The binder covers a patch of loops and neighbouring strands on a PepSY domain-containing protein from Cyanobacteriota, where aromatic rings lie among charged, mostly acidic side chains.

Target sequence: MVTLVVCLVCVHSAPAHAQTTLSSDSRVQLKGIGPVRVGMTVNEAKQAAGVPLVRVENAYGEEGDACYSLSAQGVPGLGFMVTDGRIARVEVGRESSIKTLSGAGIGSTEAQIQQLYPGQIVSTPHEYFDGGKYLTFIPKDEADKTFRVIFETDKGRVIEYRAGKLPEVQYIEGCA

Starting minibinder, 66 residues: RPPTLADLYRRLKKVAKEREAAGDDVSEIESVLGAARSYRANRWRAGVRGPEEMMRELEEALARVQ

Computed backbone of the complex, before any changes:
């Protein structure tokens, strides 16, 4: 019992060689995905990712270099919001098979999200989808209080989600 | 600050509800609302409708119902 818990926690910081390339097997965490972390400069993130991070043209609400999006080339449905030159949030869209560390992902039911994060989900109505919701994970630890994971649902299932820092993680219109 | 896509969507949806309650045909308004939902669901994929085009369609639909 004790050895399993301690050793597995240490494994979460596994050697960089095993975790140096973003892929659909990478897992979203509160503060990043694989080798890419919220707060990195764009150059740091590009060096860490192991795949090209390419600026998304014509992104809704883009504000020059102050706010824009990156796409992870070769990793379907994975992107990032950049504000003031730094990664602000991880974005996972409909095409993605990427899951959180807890196993939440595209296609998870609202009940599954509640069960994976008991007592830590706030539900609010979706702006566009009747019956859809924003399911917001709020961490308990003080060190994490400025971060969220937000799942957007339609017809009772997650269709996209994001993880990152306040306030950017809450922007339903992206850079707008 | 200029209206966002969500602001325009919300305004047009309100008009659609009011007109439907009055017995009016709202099929054209609902088509634009459906396009906005589809854009929102797919917005970050390369090669789909641009945000300026979607904003313009919403603005035009609102103008037609004035």
């Amino acid at each position: 019992m004790v050895t399993l818990v301690v050793c597995l926690v240490c494994v979460h910081s596994a050697p960089a060689h095993a975790q140096t390339t973003l892929s659909s097997d990478s897992r979203v965490q509160l503060k990043g995905i694989g080798p890419v972390r919220v707060g990195m400069t764009v150059n740091e993130a590009k060096q860490a990712a192991g795949v090209p991070l390419v600026r998304v043209e014509n992104a809704y609400g883009e504000e020059g270099d102050a706010c824009y999006s990156l796409s992870a080339q070769g990793v379907p449905g994975l992107g990032f919001m950049v504000t003031d030159g730094r990664i602000a949030r991880v974005e996972v869209g409909r095409e993605s098979s990427i899951k959180t560390l807890s196993g939440a992902g595209i296609g998870s039911t609202e009940a599954q999200i509640q069960q994976l994060y008991p007592g830590q989900i706030v539900s609010t109505p979706h702006e566009y989808f009747d019956g859809g919701k924003y399911l917001t994970f709020i961490p308990k630890d003080e060190a994490d209080k400025t971060f969220r994971v937000i799942f957007e649902t339609d017809k009772g299932r997650v269709i996209e989600y994001r993880a990152g820092k306040l306030p950017e993680v809450q922007y339903i219109e992206g850079c707008a | 600050r200029p209206p966002t896509l969500a602001d325009l969507y919300r305004r047009l949806k309100k008009v659609a509800k009011e007109r439907e309650a009055a017995g009016d045909d709202v099929s054209e308004i609902e088509s634009v609302l459906g396009a906005a939902r589809s854009y929102r669901a797919n917005r970050w994929r390369a090669g789909v409708r641009g945000p300026e085009e979607m904003m313009r369609e919403l603005e035009e639909a609102l103008a037609r119902v004035q």

Binder helices 1 and 2 meet the target loop bearing Glu127, Tyr128, Phe129 and Asp130, while helix 3 rests against target Tyr60. All structures and binding outcomes here are computed, not measured. Each trial mutates the running best, and only mutations that improve on it are carried forward.

## Trial 1

Is the P51Y variant predicted to bind the target worse? No, better. In helix 3, the binder's Pro51 lies against target Tyr60, whereas tyrosine reaches target Ala176. Binder Ala6 also gains a backbone hydrogen bond to target Glu173, suggesting that the benefit extends beyond the new ring. P51Y is kept.

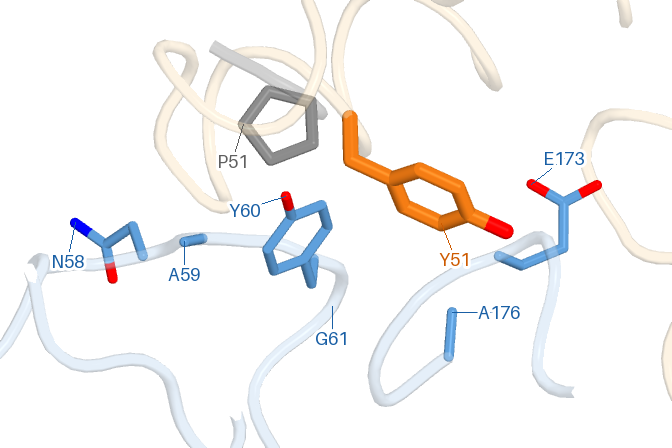
P51Y, with the old side chain gray, the new one orange and target residues, including Tyr60, Glu173 and Ala176, blue. Throughout, dashed lines are the polar contacts of just the one model drawn; some don't hold up in repeat predictions, and the text doesn't count them.

## Trial 2

Weaker or stronger in the prediction: the binder with L5E? Far weaker. Leu5, in binder helix 1, sits against target Tyr128. The variant cannot be placed reliably, so its contacts are unknown, but a charge probably suits that aromatic surface poorly.

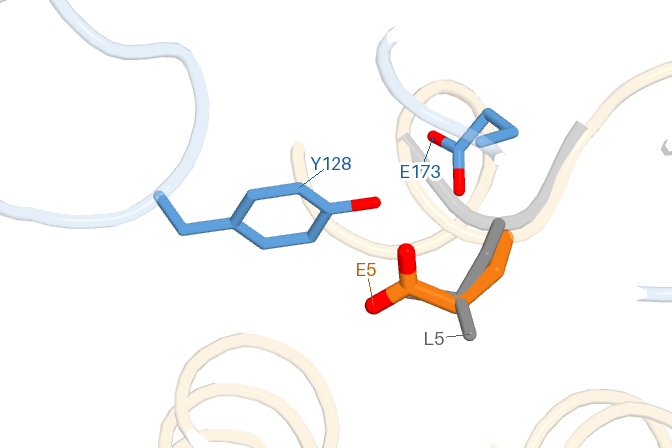
L5E, laid onto the earlier pose, near target Tyr128 and Glu173.

## Trial 3

What are Y9F and A41L expected to do to binding? Likely enhance it. In helix 1, Phe9 gives up tyrosine's hydrogen bond to the target's Tyr128 backbone but touches both that residue and target Glu127. In helix 2, Ala41 only grazes target Arg94 and Phe129; leucine forms a backbone hydrogen bond to the former and nestles against the latter. Fuller nonpolar contact may help, though neither mutation can be credited alone. Both are kept.

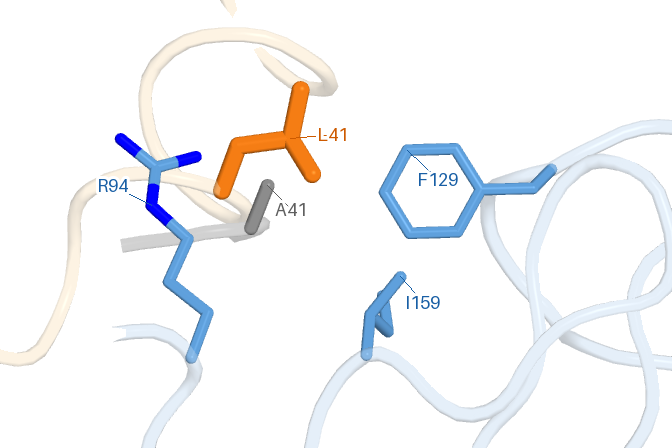
A41L beside target Arg94, Phe129 and Ile159.

## Trial 4

Is the R37Y variant expected to bind worse? Yes, worse. Arg37, in binder helix 2, lies along target Tyr128 and Phe129, hydrogen-bonds to the former's backbone and forms a salt bridge with target Asp130. Tyrosine retains only the Phe129 contact, and its new hydrogen bond to target Asp154 apparently cannot compensate.

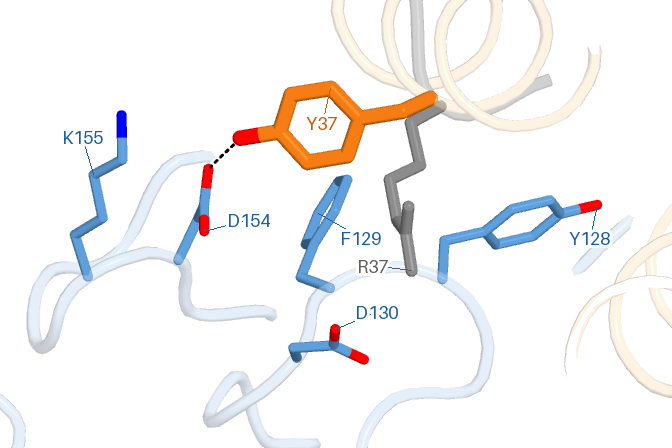
R37Y among target Tyr128, Phe129, Asp130 and Asp154.

## Trial 5

Weaker or stronger, as modelled: the binder with R37L? Weaker. Leucine preserves arginine's contact with target Tyr128 and Phe129, but not its hydrogen bond or salt bridge. This suggests that arginine's charged tip matters here.

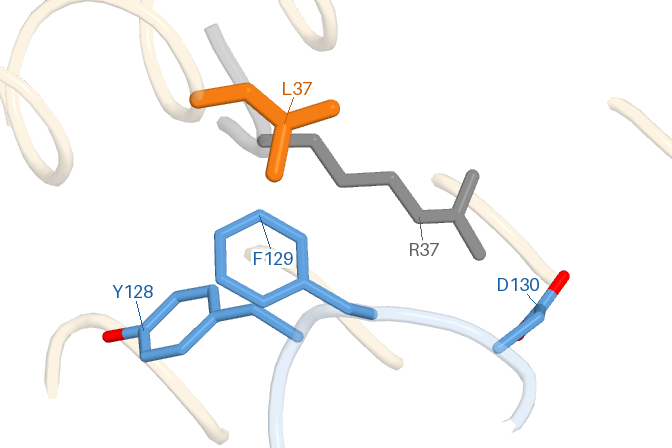
R37L near target Tyr128, Phe129 and Asp130.

## Trial 6

What's Y51K likely to do to predicted binding? Likely diminish it. Lysine trades the ring's contact with target Ala176 for a salt bridge to target Glu173. A flexible ion pair, competing with water, may be worth less than aromatic packing.

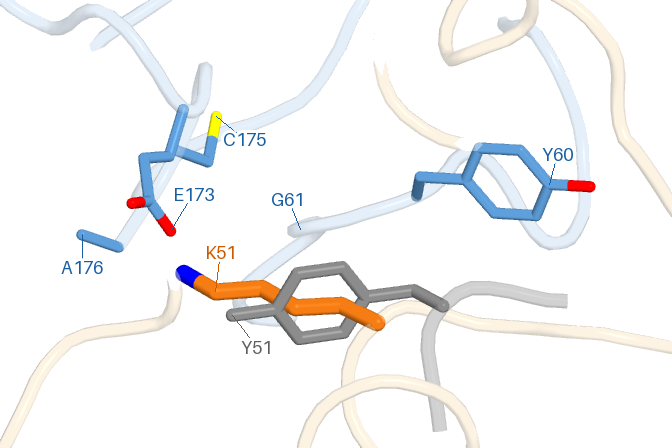
Y51K beside target Tyr60, Glu173 and Ala176.

## Trial 7

Is the A6W variant predicted to bind worse? Yes, far worse. Ala6, in binder helix 1, touches target Glu127 and makes backbone hydrogen bonds to target Tyr128 and Glu173. Tryptophan touches these residues but loses the bonds, and binder Arg10 loses its salt bridge to target Glu127. The bulky ring probably prevents a close approach.

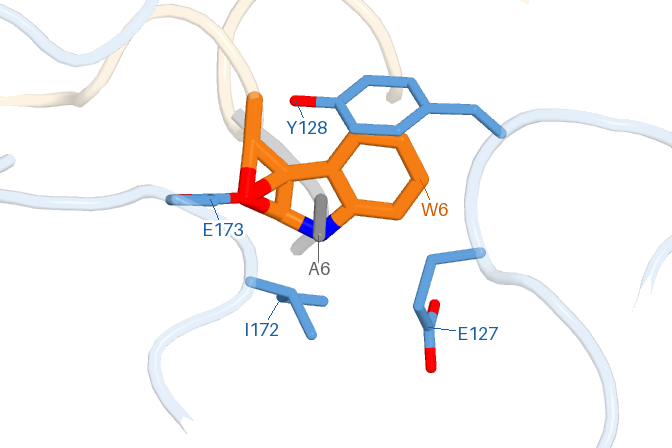
A6W among target Glu127, Tyr128 and Glu173.

## Trial 8

Weaker or stronger in the model: the binder with R40Y? Far stronger. Arg40, in binder helix 2, contacts target Tyr128 and Phe129 and pairs with target Glu152 and Glu160, but lies near the target's positive Arg162.

Tyrosine keeps the aromatic contacts, adds packing against target His126, Glu152 and Ile172, and hydrogen-bonds to Glu152 and the Ile172 backbone. Elsewhere, binder Arg43 bonds to that same backbone, and binder Val48 meets target Tyr60. A neutral ring with a polar tip seems to fill this site while avoiding repulsion. R40Y joins the running best.

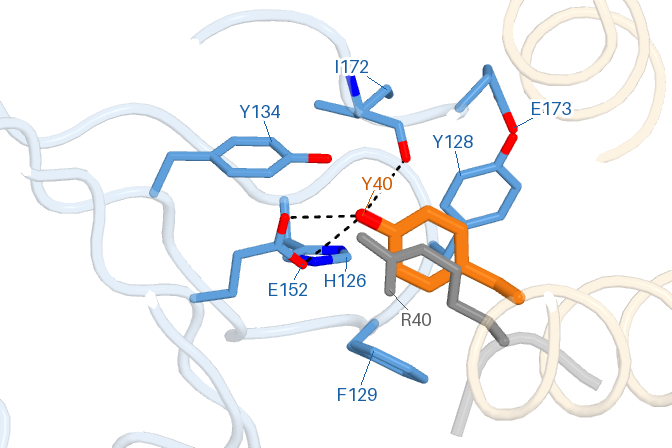
R40Y among target His126, Tyr128, Phe129, Glu152 and Ile172.

## Trial 9

What's W44R expected to do to binding? Likely nothing. Trp44, in binder helix 2, bonds backbone to backbone with target Ala59, whereas arginine merely brushes target Val56 and Glu91. Other changes may cancel out: a backbone bond to target Asn58, for instance, passes from binder Gly47 to Val48. Tryptophan stays.

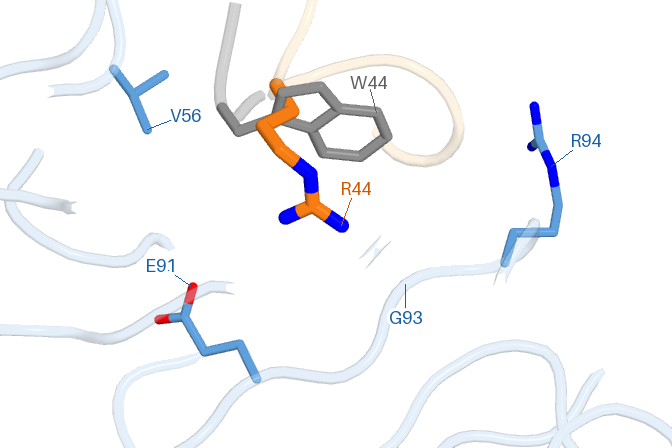
W44R near target Val56, Glu91 and Arg94.

## Trial 10

Is the F9L variant modelled to bind worse? Yes, much worse. Binder Phe9 spans target Glu127 and Tyr128, but leucine reaches only the latter. Binder Ala6 and Arg37 also lose their hydrogen bonds with target Tyr128, so the ring may help seat its neighbours on this loop.

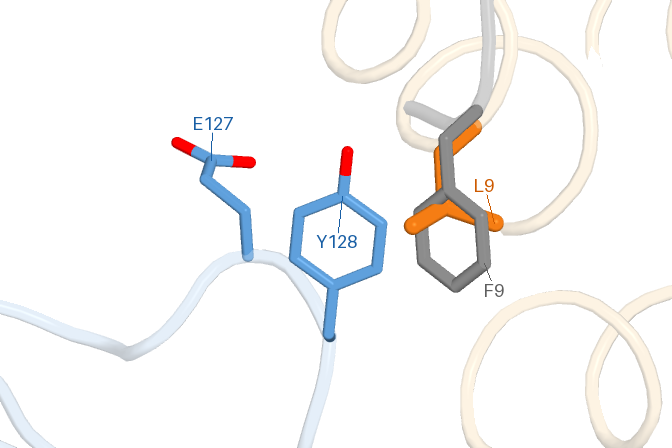
F9L beside target Glu127 and Tyr128.

## Trial 11

Weaker or stronger, as computed: the binder with A6E? Much weaker. Glutamate brings negative charge close to target Glu127 and Glu173, and alanine's backbone hydrogen bonds disappear. Repulsion probably contributes, but since neutral tryptophan also fares badly, size may be the shared problem.

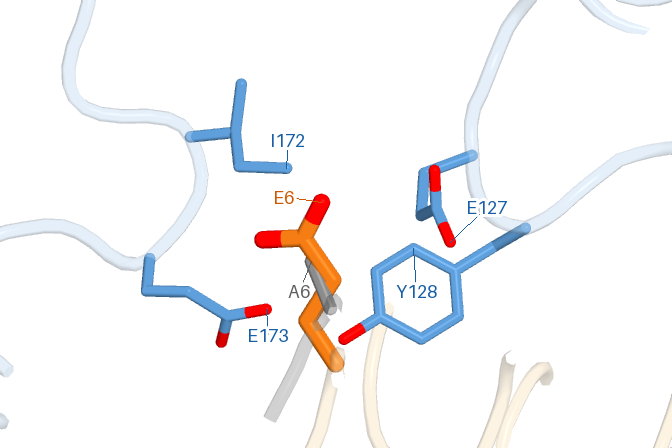
A6E near target Glu127, Tyr128 and Glu173.

## Trial 12

What's A46T likely to do to modelled binding? Likely diminish it. At the end of binder helix 2, either residue only skims target Asn58. Binder Gly47 loses its backbone bond to that asparagine, but threonine's own contacts do not explain the result.

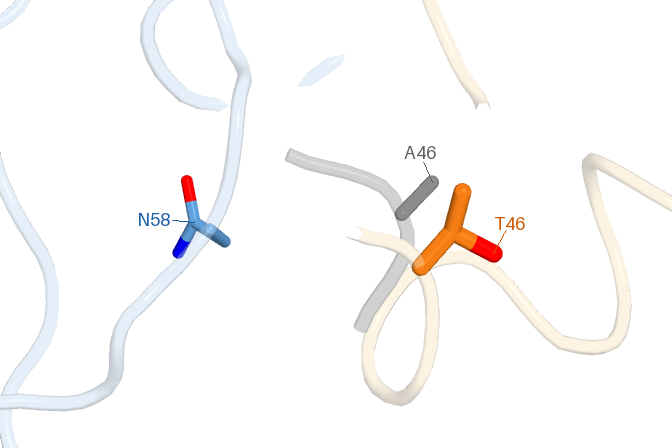
A46T beside target Asn58.

## Trial 13

Is the variant with L41A and G47T predicted to bind worse? Yes, far worse. Binder Ala41 keeps the backbone bond to target Arg94 but loses leucine's packing against it and target Phe129. In the binder's loop, Thr47 touches target Asn58 without glycine's backbone bond. Either loss could matter.

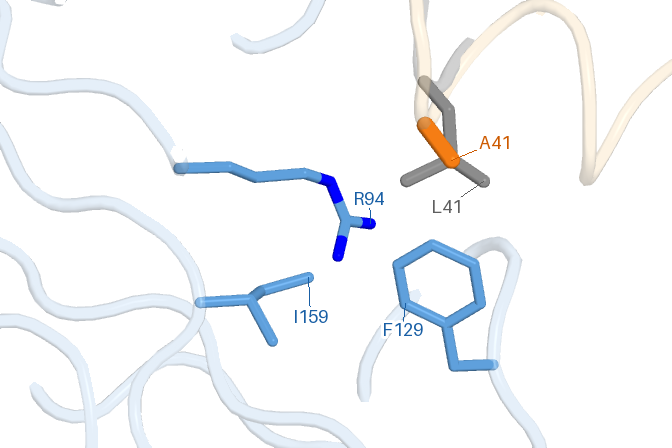
L41A near target Arg94, Phe129 and Ile159.

## Trial 14

Weaker or stronger in the prediction: the binder with R10H and R37V? Far weaker. In helix 1, His10 loses arginine's salt bridge to target Glu127 and finds no lasting partner. Of the contacts made by binder Arg37, valine retains only packing against target Tyr128. The binder shifts, perhaps because it has lost charged anchors, though the mutations' effects cannot be separated.

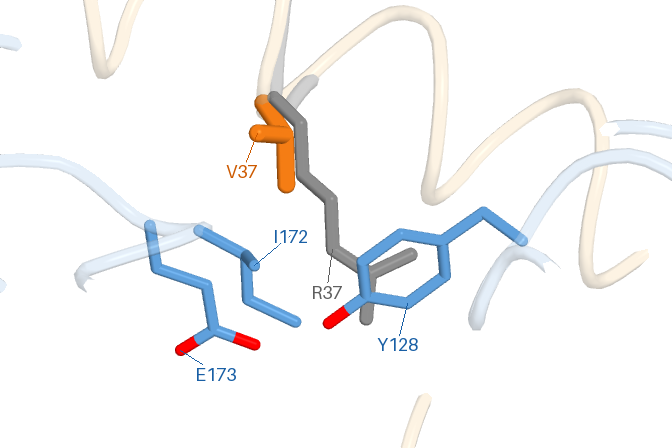
R37V near target Tyr128, Ile172 and Glu173, with the old binder laid onto the new pose.

## Trial 15

What's R43V expected to do to binding? Likely diminish it greatly. Arg43, in binder helix 2, pairs with target Glu160 and hydrogen-bonds to the target's Ile172 backbone. The short, nonpolar valine makes no consistent contact, which apparently outweighs any relief from repulsion by target Arg162.

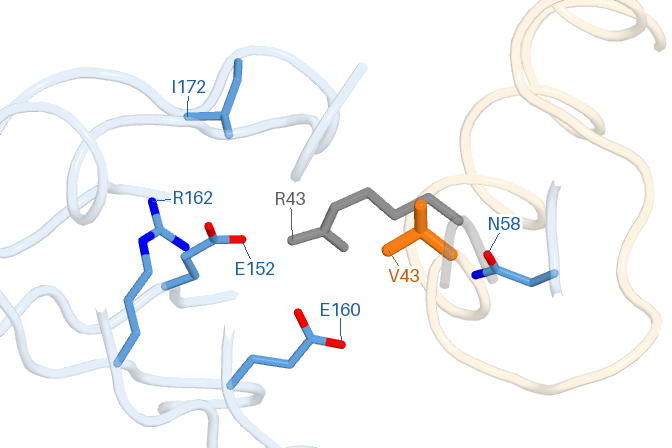
R43V near target Glu160, Arg162 and Ile172.

## Trial 16

Is the variant with Y40V and L41F expected to bind worse? Yes, worse. Valine still touches target Tyr128 and Phe129 but lacks tyrosine's wider packing and hydrogen bonds. Phenylalanine keeps leucine's contacts and adds target Ile159, and the binder shifts. Losing tyrosine is a plausible cause, but is not tested alone.

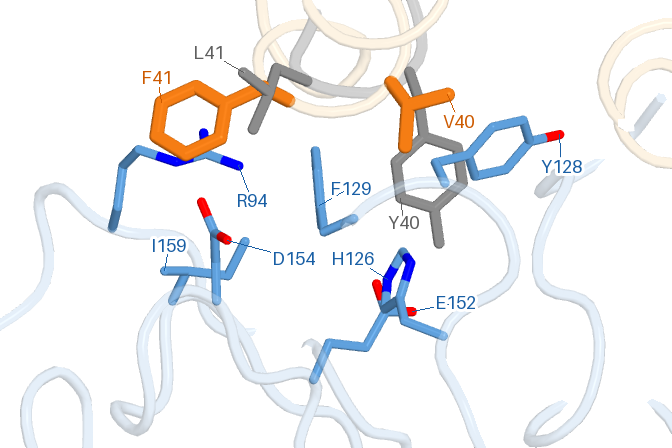
Y40V and L41F among target Arg94, Tyr128, Phe129, Glu152 and Ile159.

## Trial 17

Weaker or stronger, as modelled: the binder with R37M and L41F? Much weaker. No dependable placement emerges, so new contacts cannot explain why. Methionine cannot reproduce arginine's salt bridge to target Asp130, but the larger ring replacing leucine beside target Arg94 and Phe129 may also contribute.

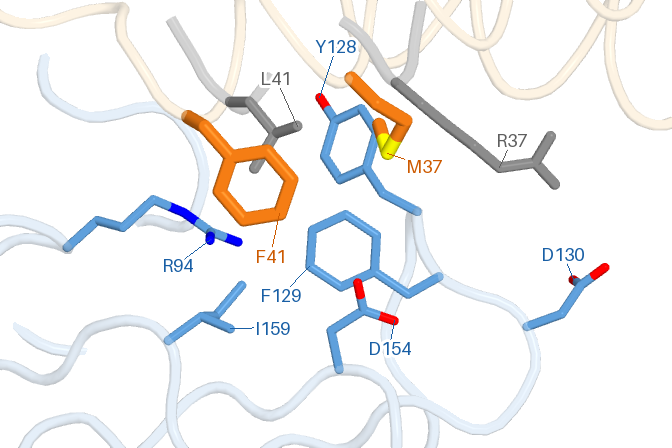
R37M and L41F with target Arg94, Tyr128, Phe129 and Asp130.

## What the predictions favor

The overall best design comes from trial 8 and carries Y9F, R40Y, A41L and P51Y. It is predicted to bind far better than the start, with a confidently modelled interface.

Final sequence: RPPTLADLFRRLKKVAKEREAAGDDVSEIESVLGAARSYYLNRWRAGVRGYEEMMRELEEALARVQ

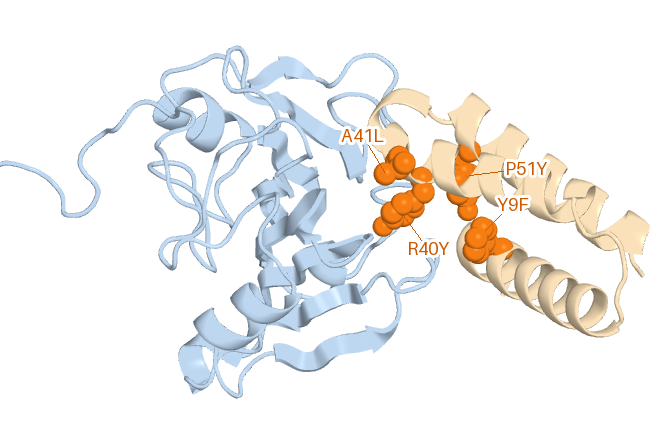
The final complex, with the target pale blue, the binder pale orange and side chains that differ from the start as orange spheres.

The predictions favor a binder that surrounds target Tyr128 and Phe129. In helix 1, that means nonpolar Leu5, small Ala6 and aromatic Phe9. In helix 2, Tyr40 offers a ring with a hydrogen-bonding tip, while Arg37 and Arg43 extend positive charges to target Asp130 and Glu160. In helix 3, Tyr51 is preferred to proline or lysine. Binder Arg10, Leu41 and Gly47 also look worth keeping, although they are tested only in pairs of mutations, and position 44 tolerates arginine.

The predictions disfavor glutamate at binder position 5 or 6, bulk at 6, leucine at 9, threonine at 46, and uncharged replacements for the arginines at 37 and 43.